# Designing a minibinder against a MIP18 family-like domain

This site on the MIP18 family-like domain-containing protein of a Spirochaetales bacterium poses a mixed chemical problem. Acidic side chains, which are costly to strip of water, lie near basic residues and exposed hydrophobic surfaces, and a binder must accommodate them all.

Target sequence: MTEEMKRKIDSVLERVKDPETFRSVAELGLVGKVSYSEKEKKLLVVLDIEEPRHPCFVCGVVTATIRRSLMRDLKAEFEKEFPALTVEVV

The starting 78-residue minibinder: NVEFRRRRSRKERRYLRHLSLLRRLRRFLGGRVGGVKDELRRLEKYADDDEAFHRFMNRLLRKYPEEMMEFLREIMAQ

Structure prediction before any mutation:
């Protein structure tokens, strides 16, 4: 992974915001890993969103909403930076 | 593969999210049900304790089911 790729990745992680707190994905550590496959031309983005630790319907709905929003926003922003790559967020 | 160093711990991140949700909830319920503003005057104790937070959310859903469902619908719409 090149230094240019690292800078682009960091840029995306700084500008994509958590929809509840409005703090960056980078600040909150909501992406645990970004893997690049040159052979497959694929960028795999692995989220680190803690699931509710106790039974809580409200908490579950909020977590699912945040996950959905981040998956959409991260995929879109990574596709803008890397138009030649397939981007998968998990 | 690139792994990222977190600037905030998971505990801090939970606190920030819980605090944000409690502030939104105070605004939302304060106009709809009496007495909730007083209970939410000091949000930090709920935001800083995950078990207290989940118990409080469950209690609010039991006491104010229609209001809490409306709150959740607004969250899901964002």
């Amino acid at each position: 992974m090149t230094e240019e790729m690292k800078r682009k990745i960091d840029s995306v992680l700084e500008r994509v915001k958590d929809p509840e707190t409005f703090r960056s994905v980078a600040e909150l550590g909501l992406v645990g890993k970004v893997s690049y496959s040159e052979k497959e031309k694929k960028l795999l983005v692995v989220l680190d969103i803690e699931e509710p630790r106790h039974p809580c319907f409200v908490c579950g709905v909020v977590t699912a909403t945040i996950r959905r929003s981040l998956m959409r926003d991260l995929k879109a922003e990574f596709e803008k930076e890397f138009p030649a790559l397939t981007v998968e967020v998990v | 593969n690139v792994e990222f160093r977190r600037r905030r711990s998971r505990k801090e991140r939970r606190y920030l999210r819980h605090l944000s949700l409690l502030r939104r909830l105070r605004r939302f319920l304060g106009g709809r049900v009496g007495g909730v503003k007083d209970e939410l005057r000091r949000l930090e104790k709920y935001a800083d304790d995950d078990e207290a937070f989940h118990r409080f959310m469950n209690r609010l859903l039991r006491k104010y089911p229609e209001e809490m469902m409306e709150f959740l619908r607004e969250i899901m719409a964002q």

All structures and effects on binding described here come from a structure prediction model, not from experiment. Each candidate is made from, and compared with, the reference, meaning the best design so far. Changes carry forward only when a candidate becomes the reference.

## 1. R6K/L61I

If the binder is edited by R6K/L61I, it is predicted to bind far less strongly. Binder loop residue R6 forms a salt bridge with target D48 that lysine, despite its charge, does not reproduce. In helix 4, I61 touches target V58 instead of F57, and binder R8 and N58 lose hydrogen bonds to the target backbone. Either change could be responsible.

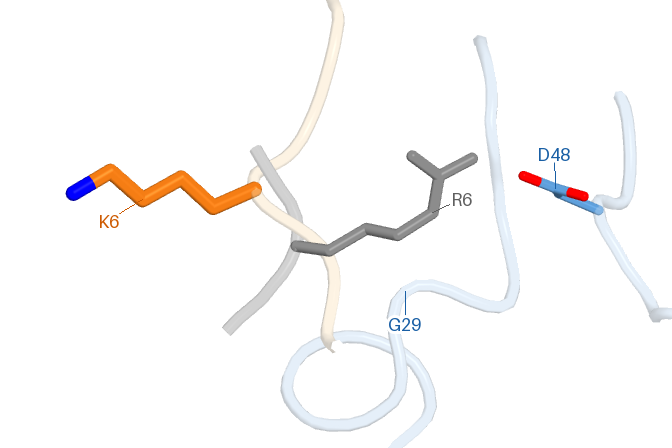
R6K near target G29 and D48, with the old side chain gray, the new one orange and target residues blue. Each close-up shows one of several predicted models, with close polar atoms joined by dashes; only those that persist from model to model count as bonds in the text.

## 2. E3S/H54F

When E3S/H54F is applied, predicted binding should remain about the same. Strand position 3 only grazes the target either way. In helix 4, phenylalanine keeps the histidine's contacts with target H54 and C56 and adds C59, suggesting that either ring suits this surface.

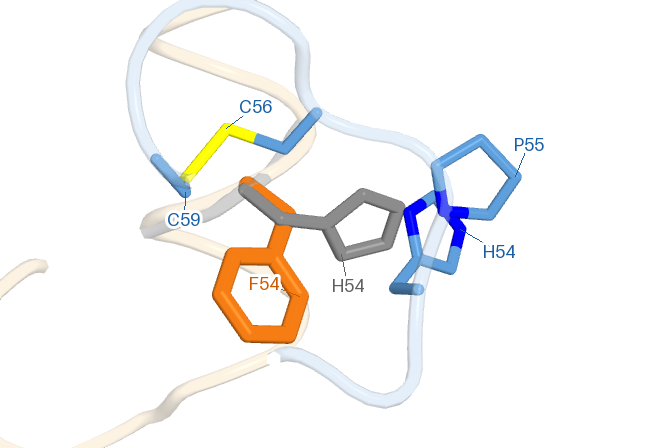
Binder H54F beside target H54, P55, C56 and C59.

## 3. R10A/R14N

With R10A/R14N, the modelled binder holds the target far less firmly. These helix 1 arginines pair with target D48 and E50, respectively, and their shorter, neutral replacements form neither salt bridge. That loss probably outweighs any relief of repulsion between binder R14 and target R53.

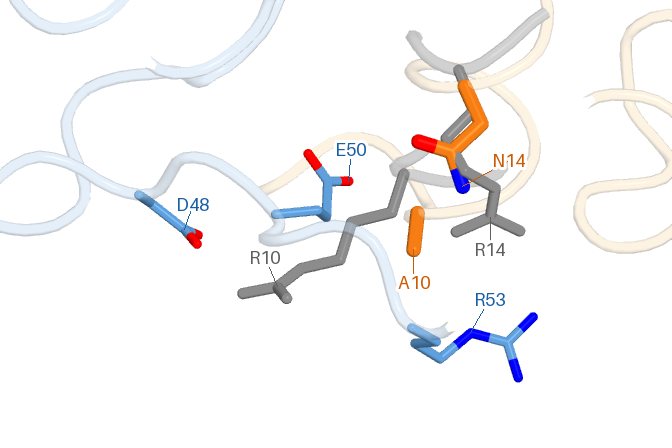
R10A/R14N near target D48, E50 and R53.

## 4. F4Y/D50E

The F4Y/D50E change is roughly neutral for predicted binding. On the binder's strand, tyrosine gives up packing against target I9 and V31 but gains a backbone hydrogen bond to G32. In helix 4, the longer glutamate forms a salt bridge with target R53. Gains and losses may cancel.

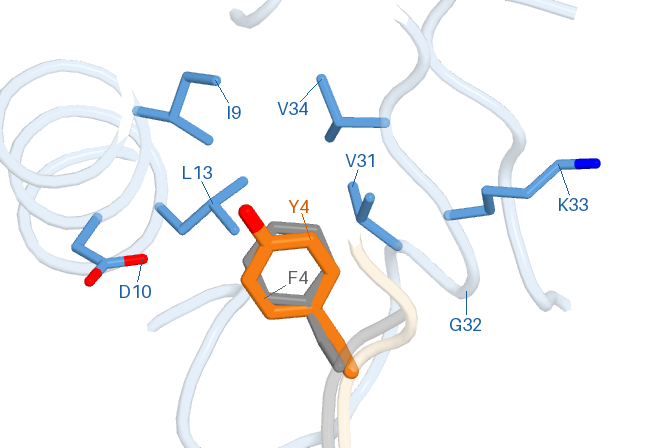
F4Y among target I9, L13, V31, G32, K33 and V34.

## 5. R17V/Q78F

Model output for R17V/Q78F indicates greatly impaired binding. In the reference, helix 1 residue R17 pairs with target D18 and rests against I66, while the binder's terminal Q78 only brushes the target. Valine cannot form that salt bridge, but the candidate has no reliable placement from which to establish a cause.

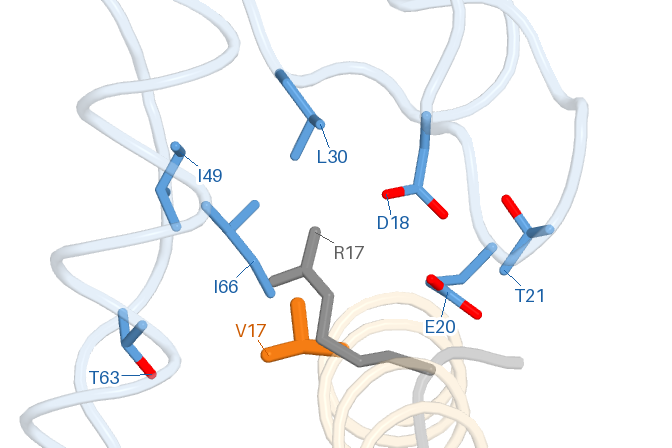
R17V with target D18, E20 and I66.

## 6. R17L/L61Y

If the binder carries R17L/L61Y, it is expected to bind far less strongly. Leucine removes the charge facing target D18, and tyrosine adds bulk opposite target F57. The modelled arrangement is too uncertain to interpret, although the recurrence of position 17 suggests that its arginine matters.

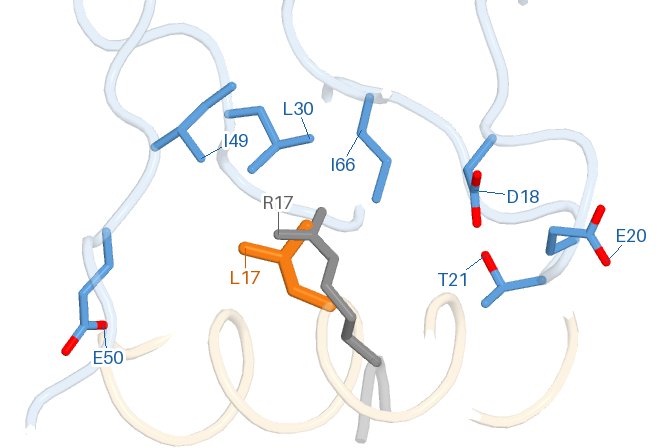
R17L with target D18, L30 and I66.

## 7. R17K/L61F

When R17K/L61F is applied, predicted binding should weaken. Lysine keeps contact with target I66 but loses the bridge to D18, while binder F61 lies against target F57 and V58. Position 17 may need arginine's reach and broad hydrogen-bonding group as well as its charge, though the phenylalanine's effect cannot be separated.

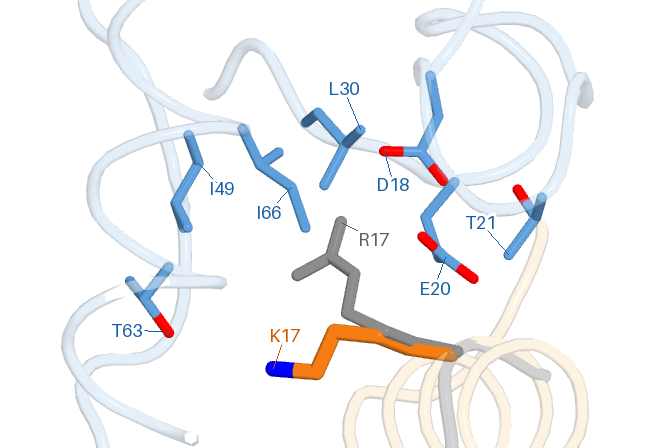
R17K near target D18, E20 and I66.

## 8. R6I/R8F

With R6I/R8F, the modelled binder holds the target about as firmly. Its loop loses salt bridges to target D48, E27 and E14. However, F8 lies against target R23, E27 and L28, keeps the backbone hydrogen bond to E27 and removes a positive charge near R23, which plausibly compensates.

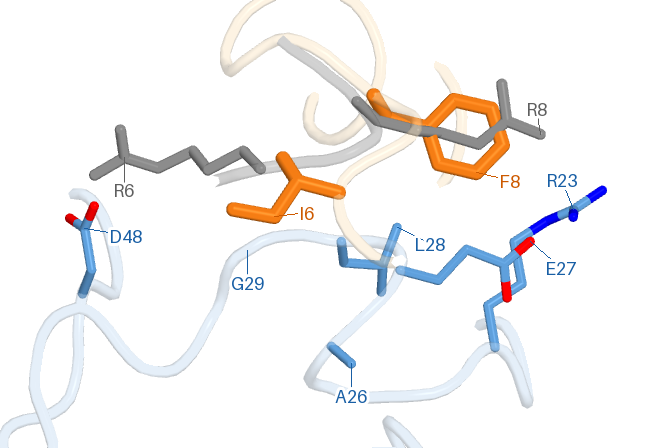
R6I/R8F near target R23, E27, L28 and D48.

## 9. R8E/L21F

The R8E/L21F change is predicted to hurt binding. Binder E8 pairs with target R23 but now faces the like charge of E27 and loses its backbone hydrogen bond there. In helix 1, F21 keeps leucine's contacts and adds target V58, so the charge reversal seems the likelier cause.

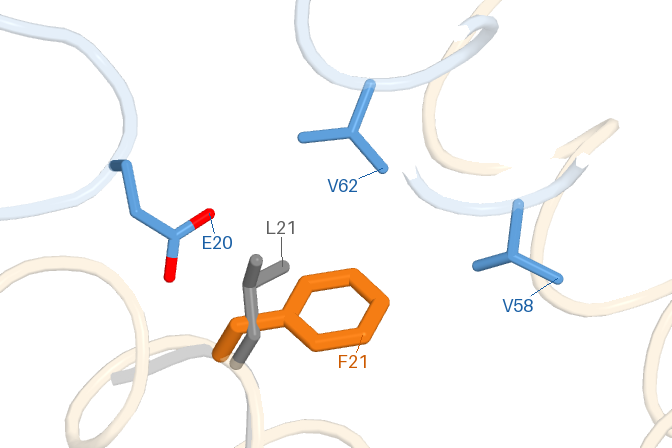
L21F beside target E20, V58 and V62.

## 10. R6E/A52R

Model output for R6E/A52R indicates impaired binding. Binder position 6 loses its hold on target D48 and G29, while position 52, in helix 4, makes no lasting contact before or after. Repulsion between the new glutamate and target D48 is a reasonable inference.

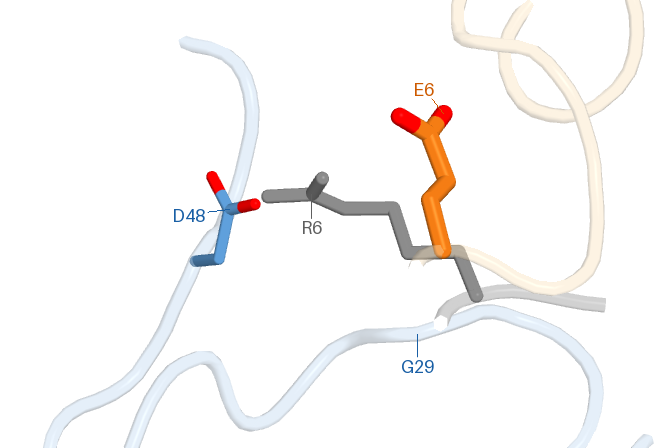
R6E with target G29 and D48.

## 11. L16D/L72W

If the binder is edited by L16D/L72W, it is predicted to bind far less strongly. L16 in helix 1 rests against target R23, and L72 in helix 5 fits among target F57, V58 and V61. Aspartate sacrifices nonpolar surface and tryptophan may be too large, but the model cannot place this candidate reliably, so both explanations are conjecture.

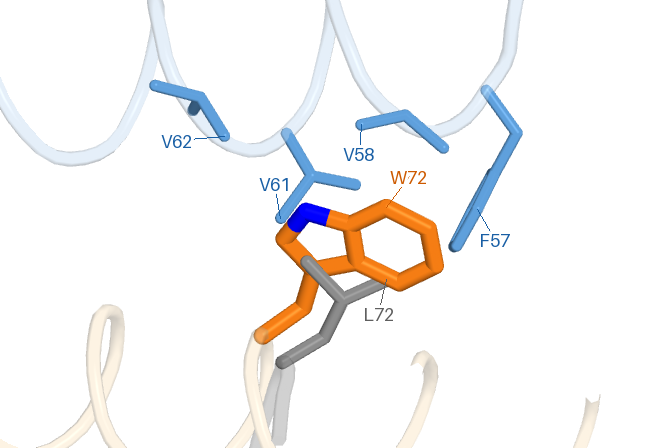
L72W with target F57, V58, V61 and V62.

## 12. L16Q/I75L

When L16Q/I75L is applied, predicted binding should weaken sharply. Glutamine only skims target T21 and R23, and position 75 in helix 5 exchanges target T65 for V62. Binder R8 also loses its packing and backbone hydrogen bond with target E27. Position 16 may prefer a nonpolar residue, although the helix 5 change could contribute.

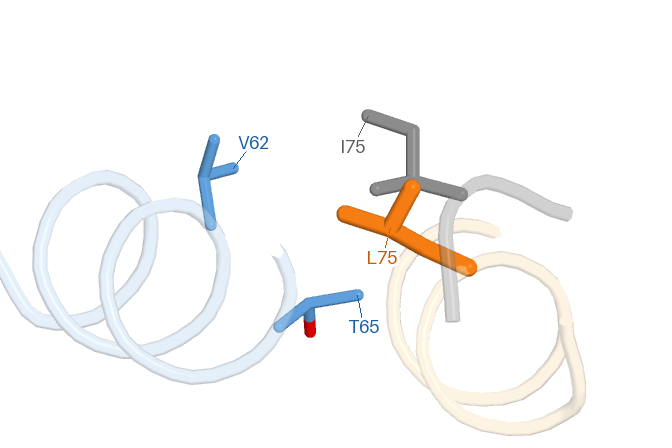
I75L near target V62 and T65.

## 13. L21R/L61H

With L21R/L61H, the modelled binder holds the target more firmly, and this candidate becomes the reference. R21 preserves packing against target E20 and V62 while adding a salt bridge to E20, which binder R17 now also engages. H61 touches target V58 as well as F57. Arginine's hydrocarbon stem and charged tip seem suited to this boundary between nonpolar and acidic surfaces, but neither change is tested alone.

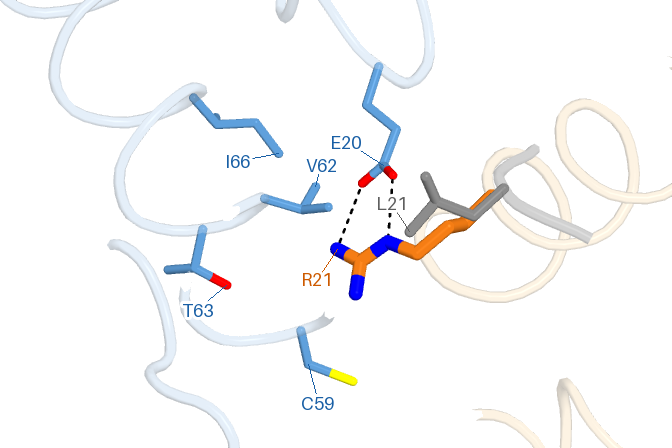
L21R beside target E20, C59 and V62.

## 14. R17F/S20A

The R17F/S20A change is predicted to hurt binding severely. Phenylalanine trades salt bridges with target D18 and E20 for contact with L28 and L30. A helical turn away, alanine keeps target T21 but loses E20. The added hydrophobic contact apparently cannot replace these interactions with the acidic loop.

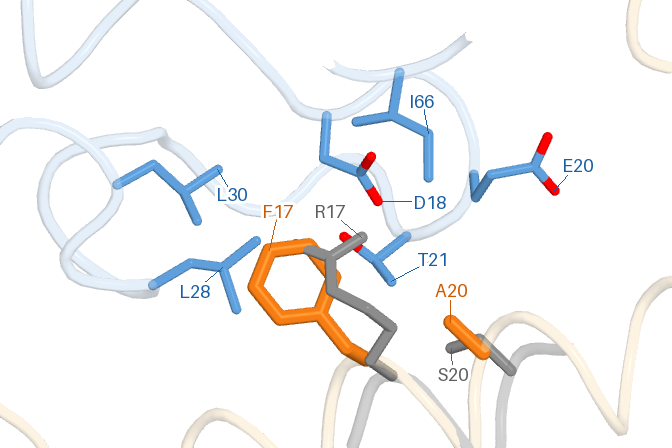
R17F/S20A among target D18, E20, T21, L28 and L30.

## 15. R7A/R8Q

Model output for R7A/R8Q indicates impaired binding. The binder loop loses its salt bridges to target E14 and E27, leaving only glancing contacts. Unlike R6I/R8F, this pair supplies no substantial packing at these positions in exchange, which may explain the difference.

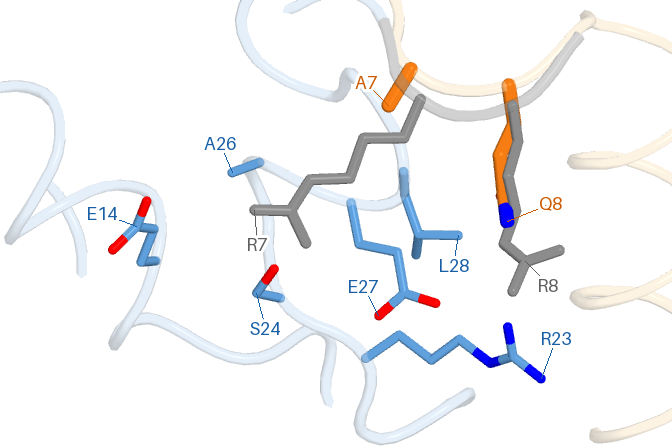
R7A/R8Q near target E14, R23 and E27.

## 16. R10K/R17M

If the binder carries R10K/R17M, it is expected to bind far less strongly. K10 loses arginine's contact with target E50 and scarcely reaches D48. Methionine lies against target T21 but cannot pair with D18 or E20, suggesting that a long, flexible side chain is insufficient at position 17.

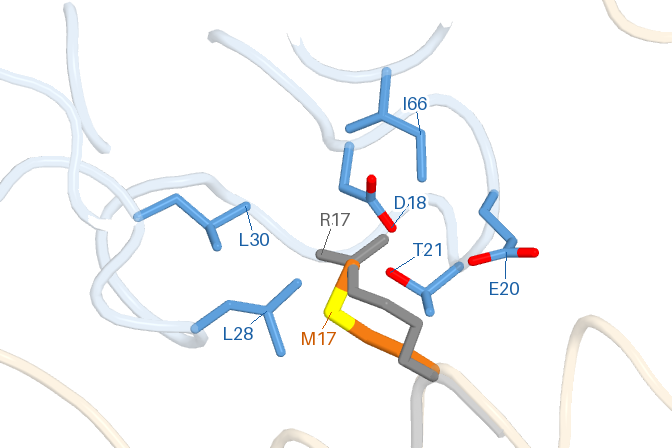
R17M near target D18, E20 and T21.

## 17. L16I/E51L

When L16I/E51L is applied, predicted binding should strengthen, and this candidate becomes the reference. Isoleucine, which branches closer to the backbone, extends contact from target R23 to T21 and L28. In helix 4, L51 keeps contact with target H54 while shedding a charge, and elsewhere binder R13 gains a salt bridge to target D48. Better nonpolar fit at either changed position could account for the gain.

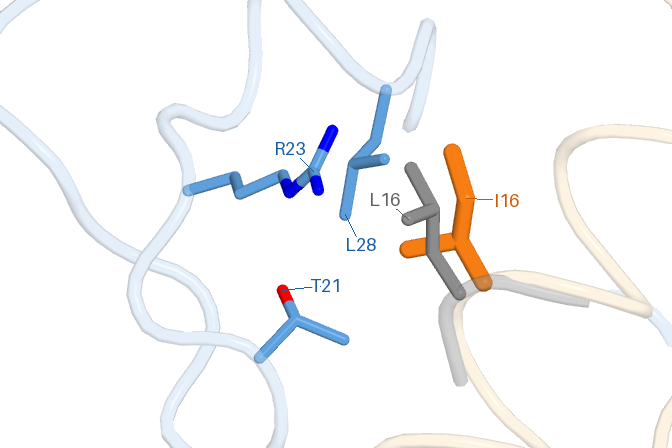
L16I beside target T21, R23 and L28.

## 18. V2I/R21A

With V2I/R21A, the modelled binder holds the target far less firmly. Strand residue I2 loses valine's contact with target M1 and its backbone hydrogen bond to V34. A21 hydrogen-bonds to target E20 through its backbone but forfeits the salt bridge and the packing against E20 and V62. Both sites plausibly contribute.

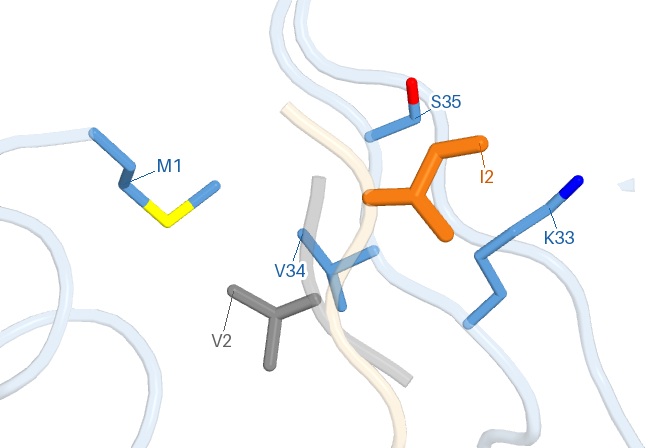
V2I near target M1, K33, V34 and S35.

## What the target asks of a binder

The best design overall is candidate 17, which carries L16I/L21R/E51L/L61H. Its interface is confidently modelled, and it is predicted to bind more strongly than the starting design.

Final sequence: NVEFRRRRSRKERRYIRHLSRLRRLRRFLGGRVGGVKDELRRLEKYADDDLAFHRFMNRLHRKYPEEMMEFLREIMAQ

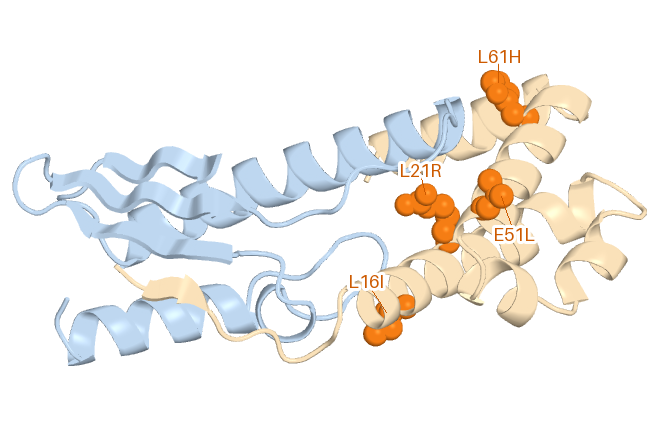
The final complex, with the target pale blue, the binder pale orange and side chains that differ from the start as orange spheres.

Because the changes come in pairs, preferences at individual positions remain inferences. The predictions favor an arginine-rich helix 1, with binder R17 and R21 at the target's D18 and E20 loop, and binder R10, R13 and R14 facing target D48 and E50. The evidence is most consistent for R17, since every candidate replacing it fares worse, even with lysine.

Around these charges, the predictions favor close packing. Binder V2 and F4 hold the strand alongside target V34, with the ring reaching target I9 and L13. Nonpolar I16 meets target T21, R23 and L28, and L51 meets target H54. Binder M57, H61, L72, I75 and M76 cover the largely hydrophobic target surface from F57 to T65. Binder positions 4 and 54 appear to tolerate another aromatic ring, and the loop at positions 6 to 8 seems able to exchange salt bridges for packing.

The predictions disfavor acidic residues in that loop, polar replacements at position 16, disruption of the strand pairing and, more tentatively, a bulky ring at position 72. Above all, they argue against shortening or neutralizing the helix 1 arginines that meet the target's carboxylates.